# Mutating a minibinder against a DsrE family protein

The surface this binder covers, on a DsrE family protein from a Saprospiraceae bacterium, combines largely polar loops with a helix bearing leucines, and has arginines and aromatic side chains nearby. The binder is a helical minibinder of 91 residues. Every structure and binding effect described here, however plausible, is computed rather than measured.

Target sequence: MNKSCYLLPLVILLYLTTAGYGQDIKHGPGPAIPTEGAVYYGYQPQHTVDTTMHYRVVFDIHAGEQNPDQINLLLNSIARFINLHTRYGVPLDHLHVAGVFHGSAGKDALNDAAYQERFGMPNPNTNLMHELKDAGVELFLCGQTAYSRGLQPSTLNPAVQLGLSAMTILTEYQQKGYALIRF

Starting binder: SSASIAALEARIAELIVELEAYIALLKASEDPELQKLSKRNRKFLDDLRAERRRRKRSGERSSSEDEVIADLEKDVEALESVITLIRAEMA

A model of the two together, with the target as the first chain:
């Protein structure tokens, strides 16, 4: 007398501990950027996301993808930012995002025809740049990179605007209150 | 100069050690996308090493010092880029 008394507290403790670990953590793209920007989600961070905040972020896309058939992972990080924050309740129209390609990343901003000429395949970033533009992202190519690396401005993807320089874009956006993200 | 070449070669060696560590870390991940990234960077590094061997064989006979330095600078840029891209994916 009585194993039943000890079993009840043990069952309650086990149930409480498994309930706490019952979060269903998922990994996937979308929905805001439908095909890329995969993130982990379903967890509850202790620092909760402020869903009323307007986020202003400019991404420094300074490193080029070395595998010509793969998307640029710095460009993809923009999609990850948007997908993560929208999944956690920040409205898409609260996300004010820009990115500037420069340096070795400049080639990743080319349209498919120019990319085909250089690498023998369409630009793998084309659909991602289209989805980012549809989500309101402003994408720029550094003009200094364009001319120093032989990237004709007429051959940019339609989602990409020519900027005077990466320094110009990064400075102006930060002075407008954009936080810089540079990996 | 030969001092510039030595500094670039030392930097490349450091970057290769760092990339090897990332390739191993990515390979050990349970995330299939990080495992794919490990495989892609293994291929990149093997191809880079093969290209560098090819250049050393032909460059010892025919390349100017400036051409050698330019090739080594491209190697550094490529290695730094892939390491940056790995860090971005892991953040």
């Amino acid at each position: 007398m009585n194993k039943s008394c000890y079993l009840l507290p043990l069952v309650i403790l086990l149930y409480l501990t498994t309930a706490g670990y019952g979060q269903d953590i998922k990994h996937g793209p979308g929905p805001a950027i439908p095909t890329e920007g995969a993130v982990y989600y379903g967890y509850q961070p202790q620092h909760t996301v402020d869903t009323t905040m307007h986020y202003r972020v400019v991404f420094d896309i300074h490193a080029g993808e070395q595998n010509p058939d793969q998307i640029n992972l710095l460009l993809n990080s923009i999609a990850r930012f948007i997908n993560l924050h929208t999944r956690y309740g920040v409205p898409l129209d609260h996300l004010h995002v820009a990115g500037v390609f420069h340096g070795s990343a400049g080639k990743d901003a080319l349209n498919d025809a120019a990319y085909q000429e250089r690498f023998g395949m369409p630009n793998p970033n084309t659909n991602l740049m289209h989805e980012l533009k549809d989500a309101g992202v402003e994408l720029f190519l550094c003009g200094q990179t364009a001319y120093s690396r032989g990237l004709q401005p007429s051959t940019l993807n339609p989602a990409v605007q020519l900027g005077l320089s990466a320094m110009t874009i990064l400075t102006e956006y930060q002075q407008k209150g954009y936080a810089l993200i540079r990996f | 100069s030969s001092a510039s070449i030595a500094a670039l070669e030392a930097r490349i060696a450091e970057l290769i050690v760092e990339l090897e560590a990332y390739i191993a870390l990515l390979k050990a991940s349970e995330d299939p996308e990080l495992q794919k990234l490990s495989k892609r960077n293994r291929k990149f590094l093997d191809d880079l090493r093969a290209e560098r061997r090819r250049r050393k064989r032909s460059g010892e006979r025919s390349s100017s010092e400036d051409e050698v330095i330019a090739d080594l600078e491209k190697d550094v840029e490529a290695l730094e880029s892939v390491i940056t891209l790995i860090r971005a994916e892991m953040a």

The binder's third helix runs along the target's loop from H62 to Q66 and over its L73 and L74. The second helix meets target Q66, Q70 and L73, and a binder loop reaches target Y40. Each step makes one mutation in the binder and compares it with the reference, the best design so far.

## Step 1: F to W at position 44

F to W at position 44 is predicted to make the binder stickier toward the target. Both rings pack against target Q66 from the second helix, but tryptophan's is broader and may cover the glutamine more fully. Binder L85 also gains contact with target A63. This variant becomes the reference.

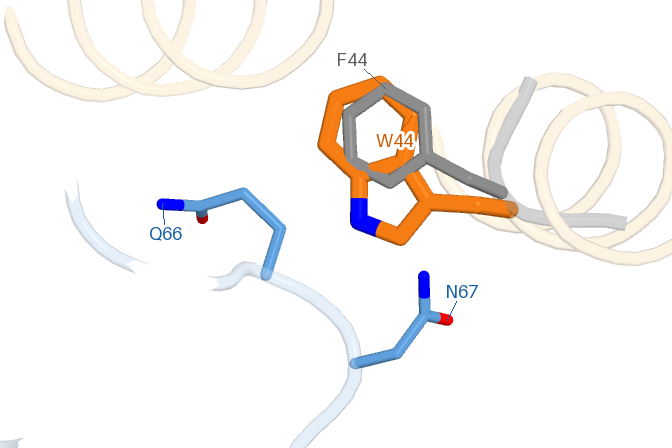
F to W at position 44 beside target Q66 and N67, with the old side chain in gray, the new one in orange and target residues in blue. Only one of the repeated predictions is pictured each time, with dashes for its possible hydrogen bonds; the description keeps to bonds found in a majority of the models.

## Step 2: S to D at position 81

The short version for S to D at position 81: likely better binding. Serine, on the third helix, rests against target A63 and Q66 and hydrogen bonds to target S104. Aspartate keeps the A63 contact and the S104 bond, and adds hydrogen bonds to Q66 and the backbone of target G64. Its carboxylate offers two accepting oxygens on a short stem, which appears to suit this loop. The reference now carries W44 and D81.

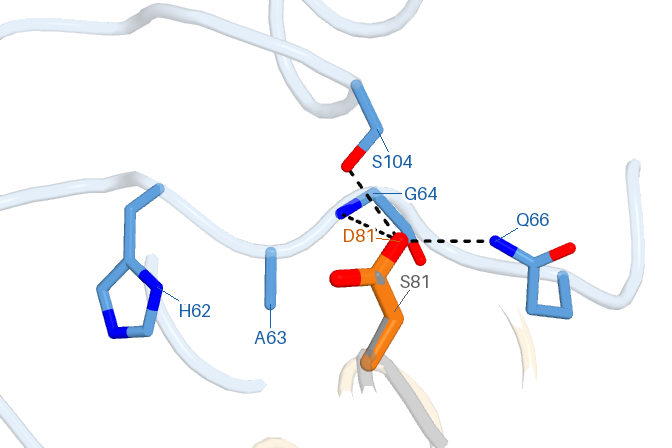
S to D at position 81, with target H62, A63, G64, Q66 and S104.

## Step 3: E to K at position 77

Were the binder to take on E to K at position 77, the expected result would be weaker binding. This third-helix glutamate forms a salt bridge with target R149 and lies against target S104. Lysine only grazes target H62 and S104, and binder T84 loses contact with target F183. Replacing an attractive charge pair with two positive charges is the probable cause. E77 stays.

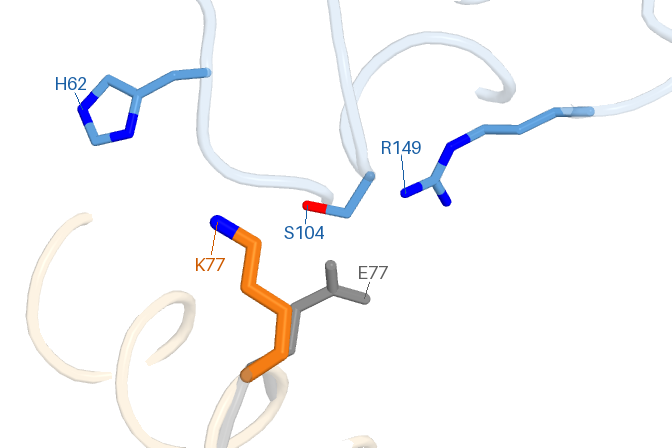
E to K at position 77, with target H62, S104 and R149.

## Step 4: V to I at position 82

With V to I at position 82, predicted affinity holds at about the reference level. Either side chain packs against target Q66 from the third helix. Isoleucine's extra carbon finds no new partner, and the reference keeps valine.

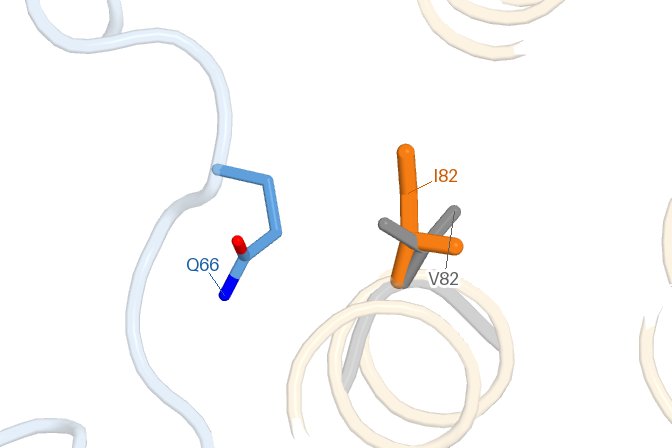
V to I at position 82, with target Q66.

## Step 5: E to P at position 30

After E to P at position 30, the modelled complex is about as strong as before. Neither residue makes lasting contact with the target from this binder loop. Proline restricts the backbone, but the loop seems to accommodate it without benefit. The mutation is not kept.

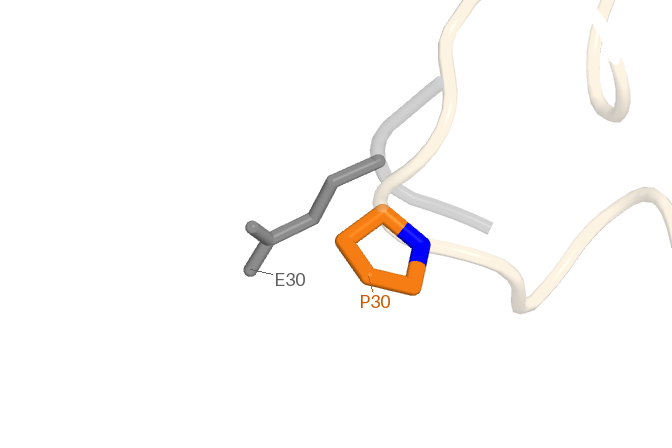
E to P at position 30, with no target residue close enough to draw.

## Step 6: D to A at position 66

Bottom line on D to A at position 66: predicted binding is essentially unaffected. This binder position, on the third helix, has no steady target partner as either aspartate or alanine, so removing its charge plausibly matters little. The reference is unchanged.

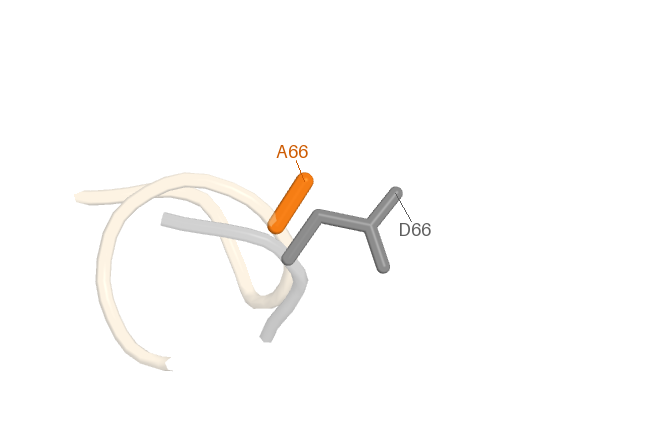
D to A at position 66, with no target residue near enough to show.

## Step 7: A to Q at position 78

A to Q at position 78 leaves the modelled binder about as sticky as it was. Alanine merely brushes target Q66 from the third helix, whereas glutamine packs against it and forms a hydrogen bond. Meanwhile, binder T84 loses target F183, and the backbone hydrogen bond between binder A91 and target R80 disappears. The gains and losses may cancel, or the new bond may offer little over bonding to water. Alanine stays.

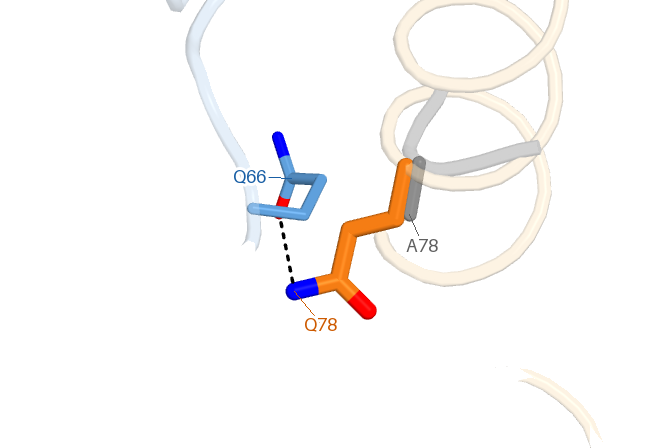
A to Q at position 78, with target Q66.

## Step 8: V to L at position 82

For V to L at position 82, the short version is likely no change in binding. Leucine lies against target Q66 as valine does, and binder D81 picks up a packing contact with target G64. With valine, isoleucine and leucine faring alike, this position seems indifferent to the exact aliphatic shape. V82 remains.

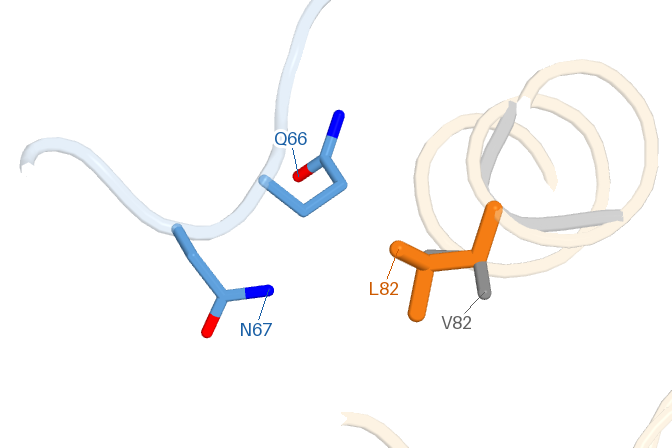
V to L at position 82, with target Q66 and N67.

## Step 9: D to E at position 81

Adopting D to E at position 81 would bring a large predicted loss of binding. Glutamate has the same charge, still touches target A63 and still hydrogen bonds to target Q66 and S104. However, the bond to the target's G64 backbone is gone, and binder E77 no longer rests on S104. One extra methylene probably carries the carboxylate past its best position, suggesting that charge alone is not enough. D81 is retained.

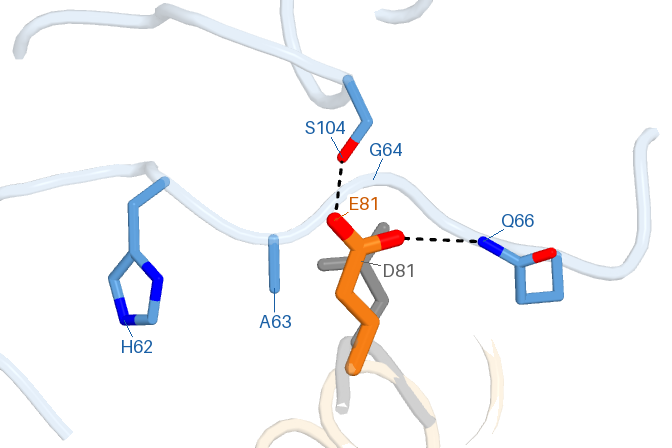
D to E at position 81, with target H62, A63, G64, Q66 and S104.

## Step 10: D to V at position 81

With D to V at position 81, computed affinity falls far below the reference. Valine keeps the contact with target A63, but its hydrocarbon side chain cannot hydrogen bond to target G64, Q66 or S104. The second helix suffers too: binder L37, R40 and W44 lose their packing against target L73, Q70 and Q66, respectively. This suggests that aspartate helps seat the binder as a whole, and the reference keeps it.

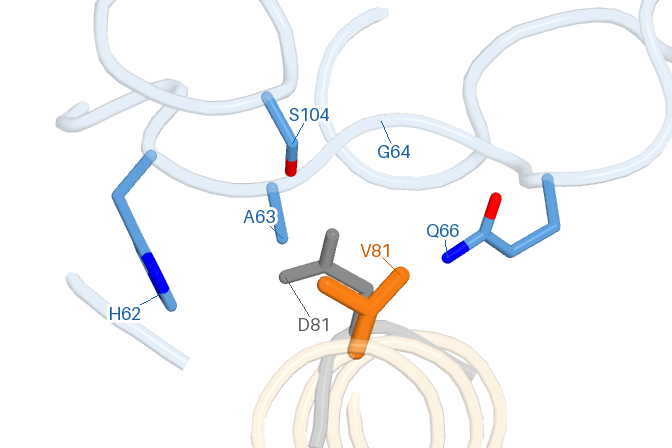
D to V at position 81, with target H62, A63, G64, Q66 and S104.

## Step 11: E to K at position 89

Following E to K at position 89, the complex is predicted to hold much as before. Both residues pack against target L73 from late in the third helix, and binder A88 gains contact with target L74. Unlike position 77, this one has no salt bridge to lose, and the contact probably uses the carbon stem that glutamate and lysine share. E89 stays.

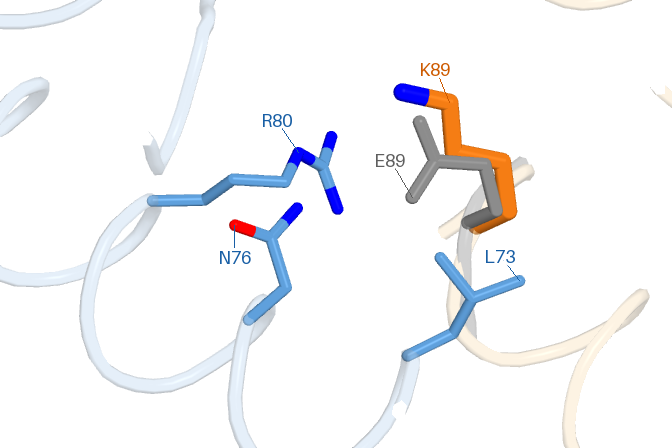
E to K at position 89, with target L73, N76 and R80.

## Step 12: A to M at position 88

The bottom line on A to M at position 88 is much poorer predicted binding. Alanine, near the end of the third helix, sits against target F183 and makes a backbone hydrogen bond to target R80. Methionine reaches target L73, L74 and S77 as well as F183, and binder L85 gains contact with L74. Yet the R80 bond is lost, binder L37 leaves L73, and binder T84 leaves L74 and F183. The larger side chain may prop the helix out of its close fit. The mutation is dropped.

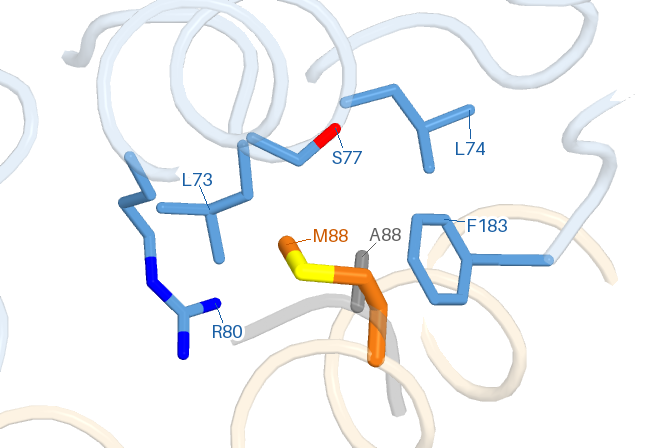
A to M at position 88, with target L73, L74, S77, R80 and F183.

## Step 13: D to M at position 31

D to M at position 31 renders the binder far less sticky in the prediction. Aspartate hydrogen bonds to target Y40 from a binder loop. The methionine variant yields no reliable bound arrangement, so its contacts are unknown and the cause is uncertain. A hydrophobic residue may suit this loop poorly. D31 stays.

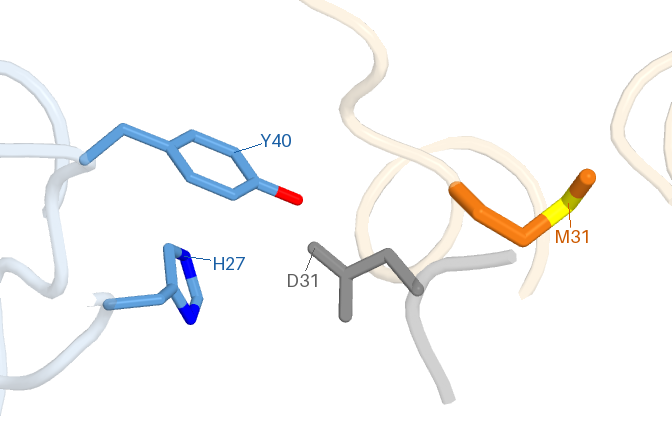
D to M at position 31, laid onto the reference's pose, with target H27 and Y40.

## Step 14: D to Q at position 31

In short, D to Q at position 31 likely makes no difference to binding. Glutamine packs against target Y40 in place of aspartate's hydrogen bond. Neither that bond nor the negative charge seems essential, so their absence alone cannot explain the methionine result. Polarity may be what counts. The reference is unchanged.

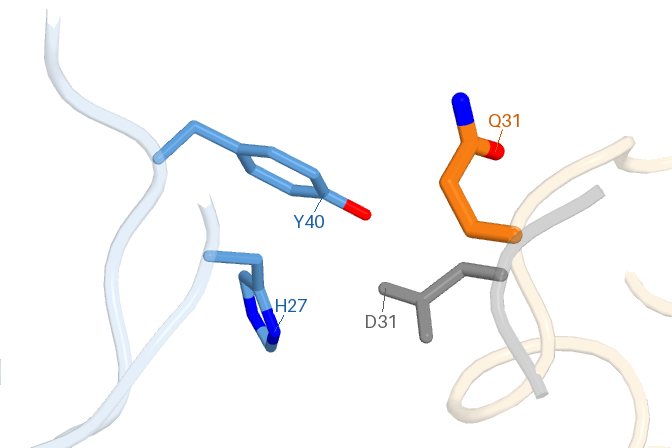
D to Q at position 31, with target H27 and Y40.

## Step 15: L to Y at position 85

Were the binder to carry L to Y at position 85, its predicted binding would be much weaker. Leucine packs against target A63, E65 and L73 from the third helix. Tyrosine extends this to target G64, N72 and L74, and hydrogen bonds to N72 and the backbones of A63 and E65. But binder D81 loses its bond to G64, while binder L37 and R40 lose their packing on target L73 and Q70. The bulky ring seems to make its contacts at the expense of more valuable ones. L85 is retained.

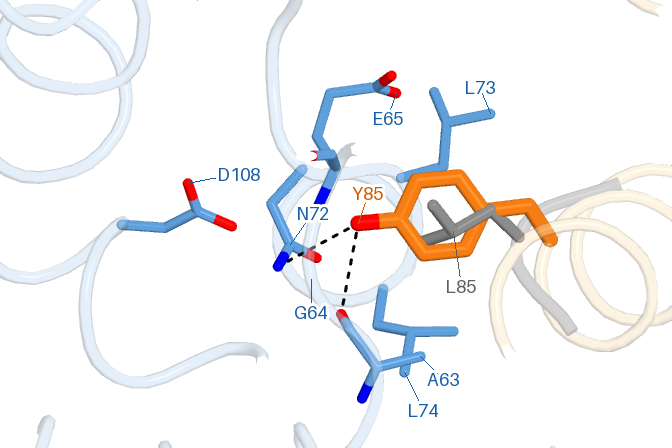
L to Y at position 85, with target A63, G64, E65, N72, L73, L74 and D108.

## Step 16: A to G at position 91

With A to G at position 91, expected affinity is roughly retained. Alanine, the binder's last residue, touches target F183 and makes a backbone hydrogen bond to target R80. Glycine only skims R80. Chain ends are often mobile, which may be why these contacts count for little. The reference keeps A91.

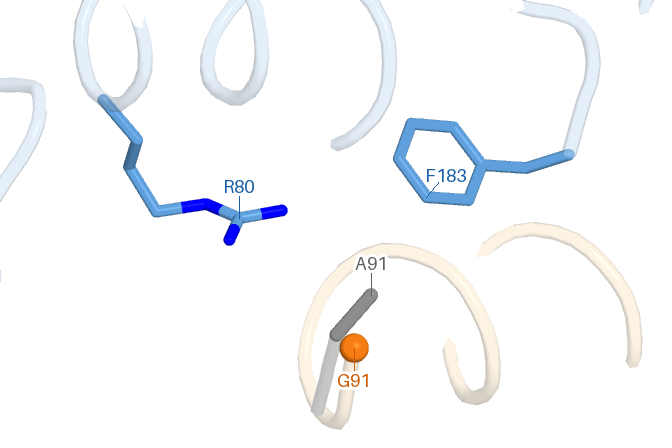
A to G at position 91, with target R80 and F183.

## Step 17: A to L at position 88

Owing to A to L at position 88, the modelled complex weakens sharply. Leucine keeps alanine's contact with target F183 and adds target L73 and L74, but the backbone bond to target R80 is lost. Binder L37 again leaves L73, and binder T84 leaves target H62 and L74. Since flexible methionine and branched leucine fare similarly, size is the likely problem despite the hydrophobic surroundings. A88 stays.

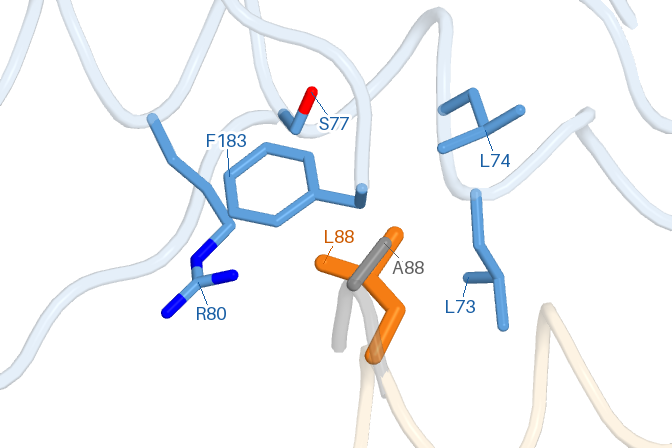
A to L at position 88, with target L73, L74, S77, R80 and F183.

## Step 18: D to T at position 81

Bottom line on D to T at position 81: far poorer predicted binding. Threonine touches target A63 but, despite its hydroxyl, makes none of aspartate's hydrogen bonds to target G64, Q66 and S104. Binder E77, V82 and T84 also lose their packing on S104, Q66 and A63, respectively. Like valine, threonine branches close to the backbone, which may fit badly here. D81 remains.

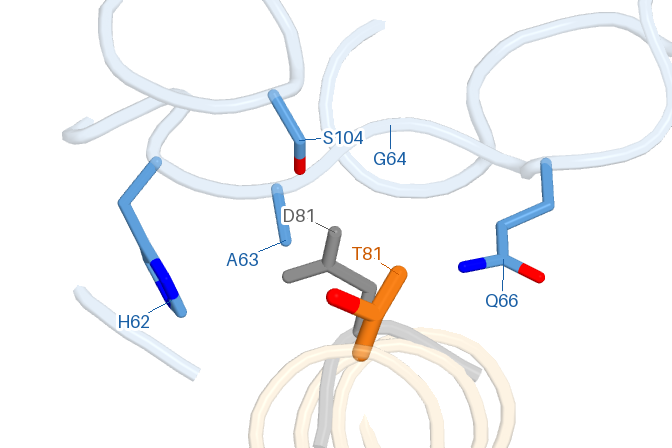
D to T at position 81, with target H62, A63, G64, Q66 and S104.

## The resulting design

The best design combines F to W at position 44 with S to D at position 81. It is predicted to bind far better than the starting binder, and its interface is modelled with confidence.

Final binder: SSASIAALEARIAELIVELEAYIALLKASEDPELQKLSKRNRKWLDDLRAERRRRKRSGERSSSEDEVIADLEKDVEALEDVITLIRAEMA

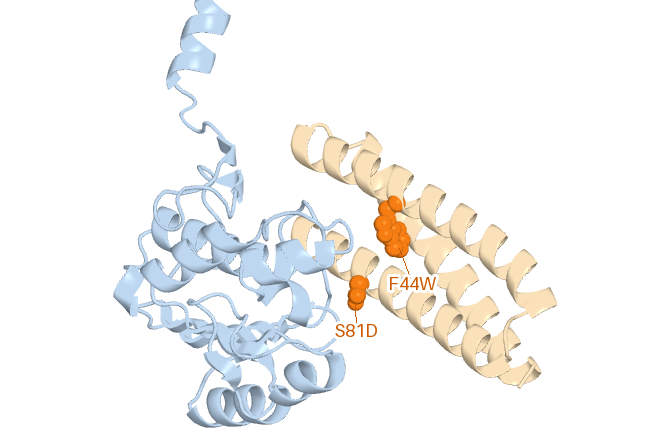
The whole final complex, with the target in pale blue, the binder in pale orange and the side chains that differ from the start as orange spheres.

## What this target wants from a binder

The predictions favor an interface carried by the third helix, with aspartate at binder position 81 bonding to target G64, Q66 and S104. Both length and chemistry appear to matter there: serine does less well, and glutamate, valine and threonine do far worse. They also favor an acid at binder position 77 opposite target R149, and tryptophan over phenylalanine at binder position 44 against target Q66.

Around target L73 and L74, the predictions favor a close fit, with leucine at binder position 85 and a small residue such as alanine at 88. The bulkier replacements tried add local contacts while displacing others, including that of binder L37 with target L73.

Elsewhere there is more freedom. Binder position 82 accepts valine, isoleucine or leucine, position 31 accepts polar aspartate or glutamine, and the mutations tried at 30, 66, 78, 89 and 91 make little difference. The choices to avoid, according to the predictions, are a positive charge at 77, any of the tested substitutes for aspartate at 81, extra bulk at 85 or 88, and methionine at 31.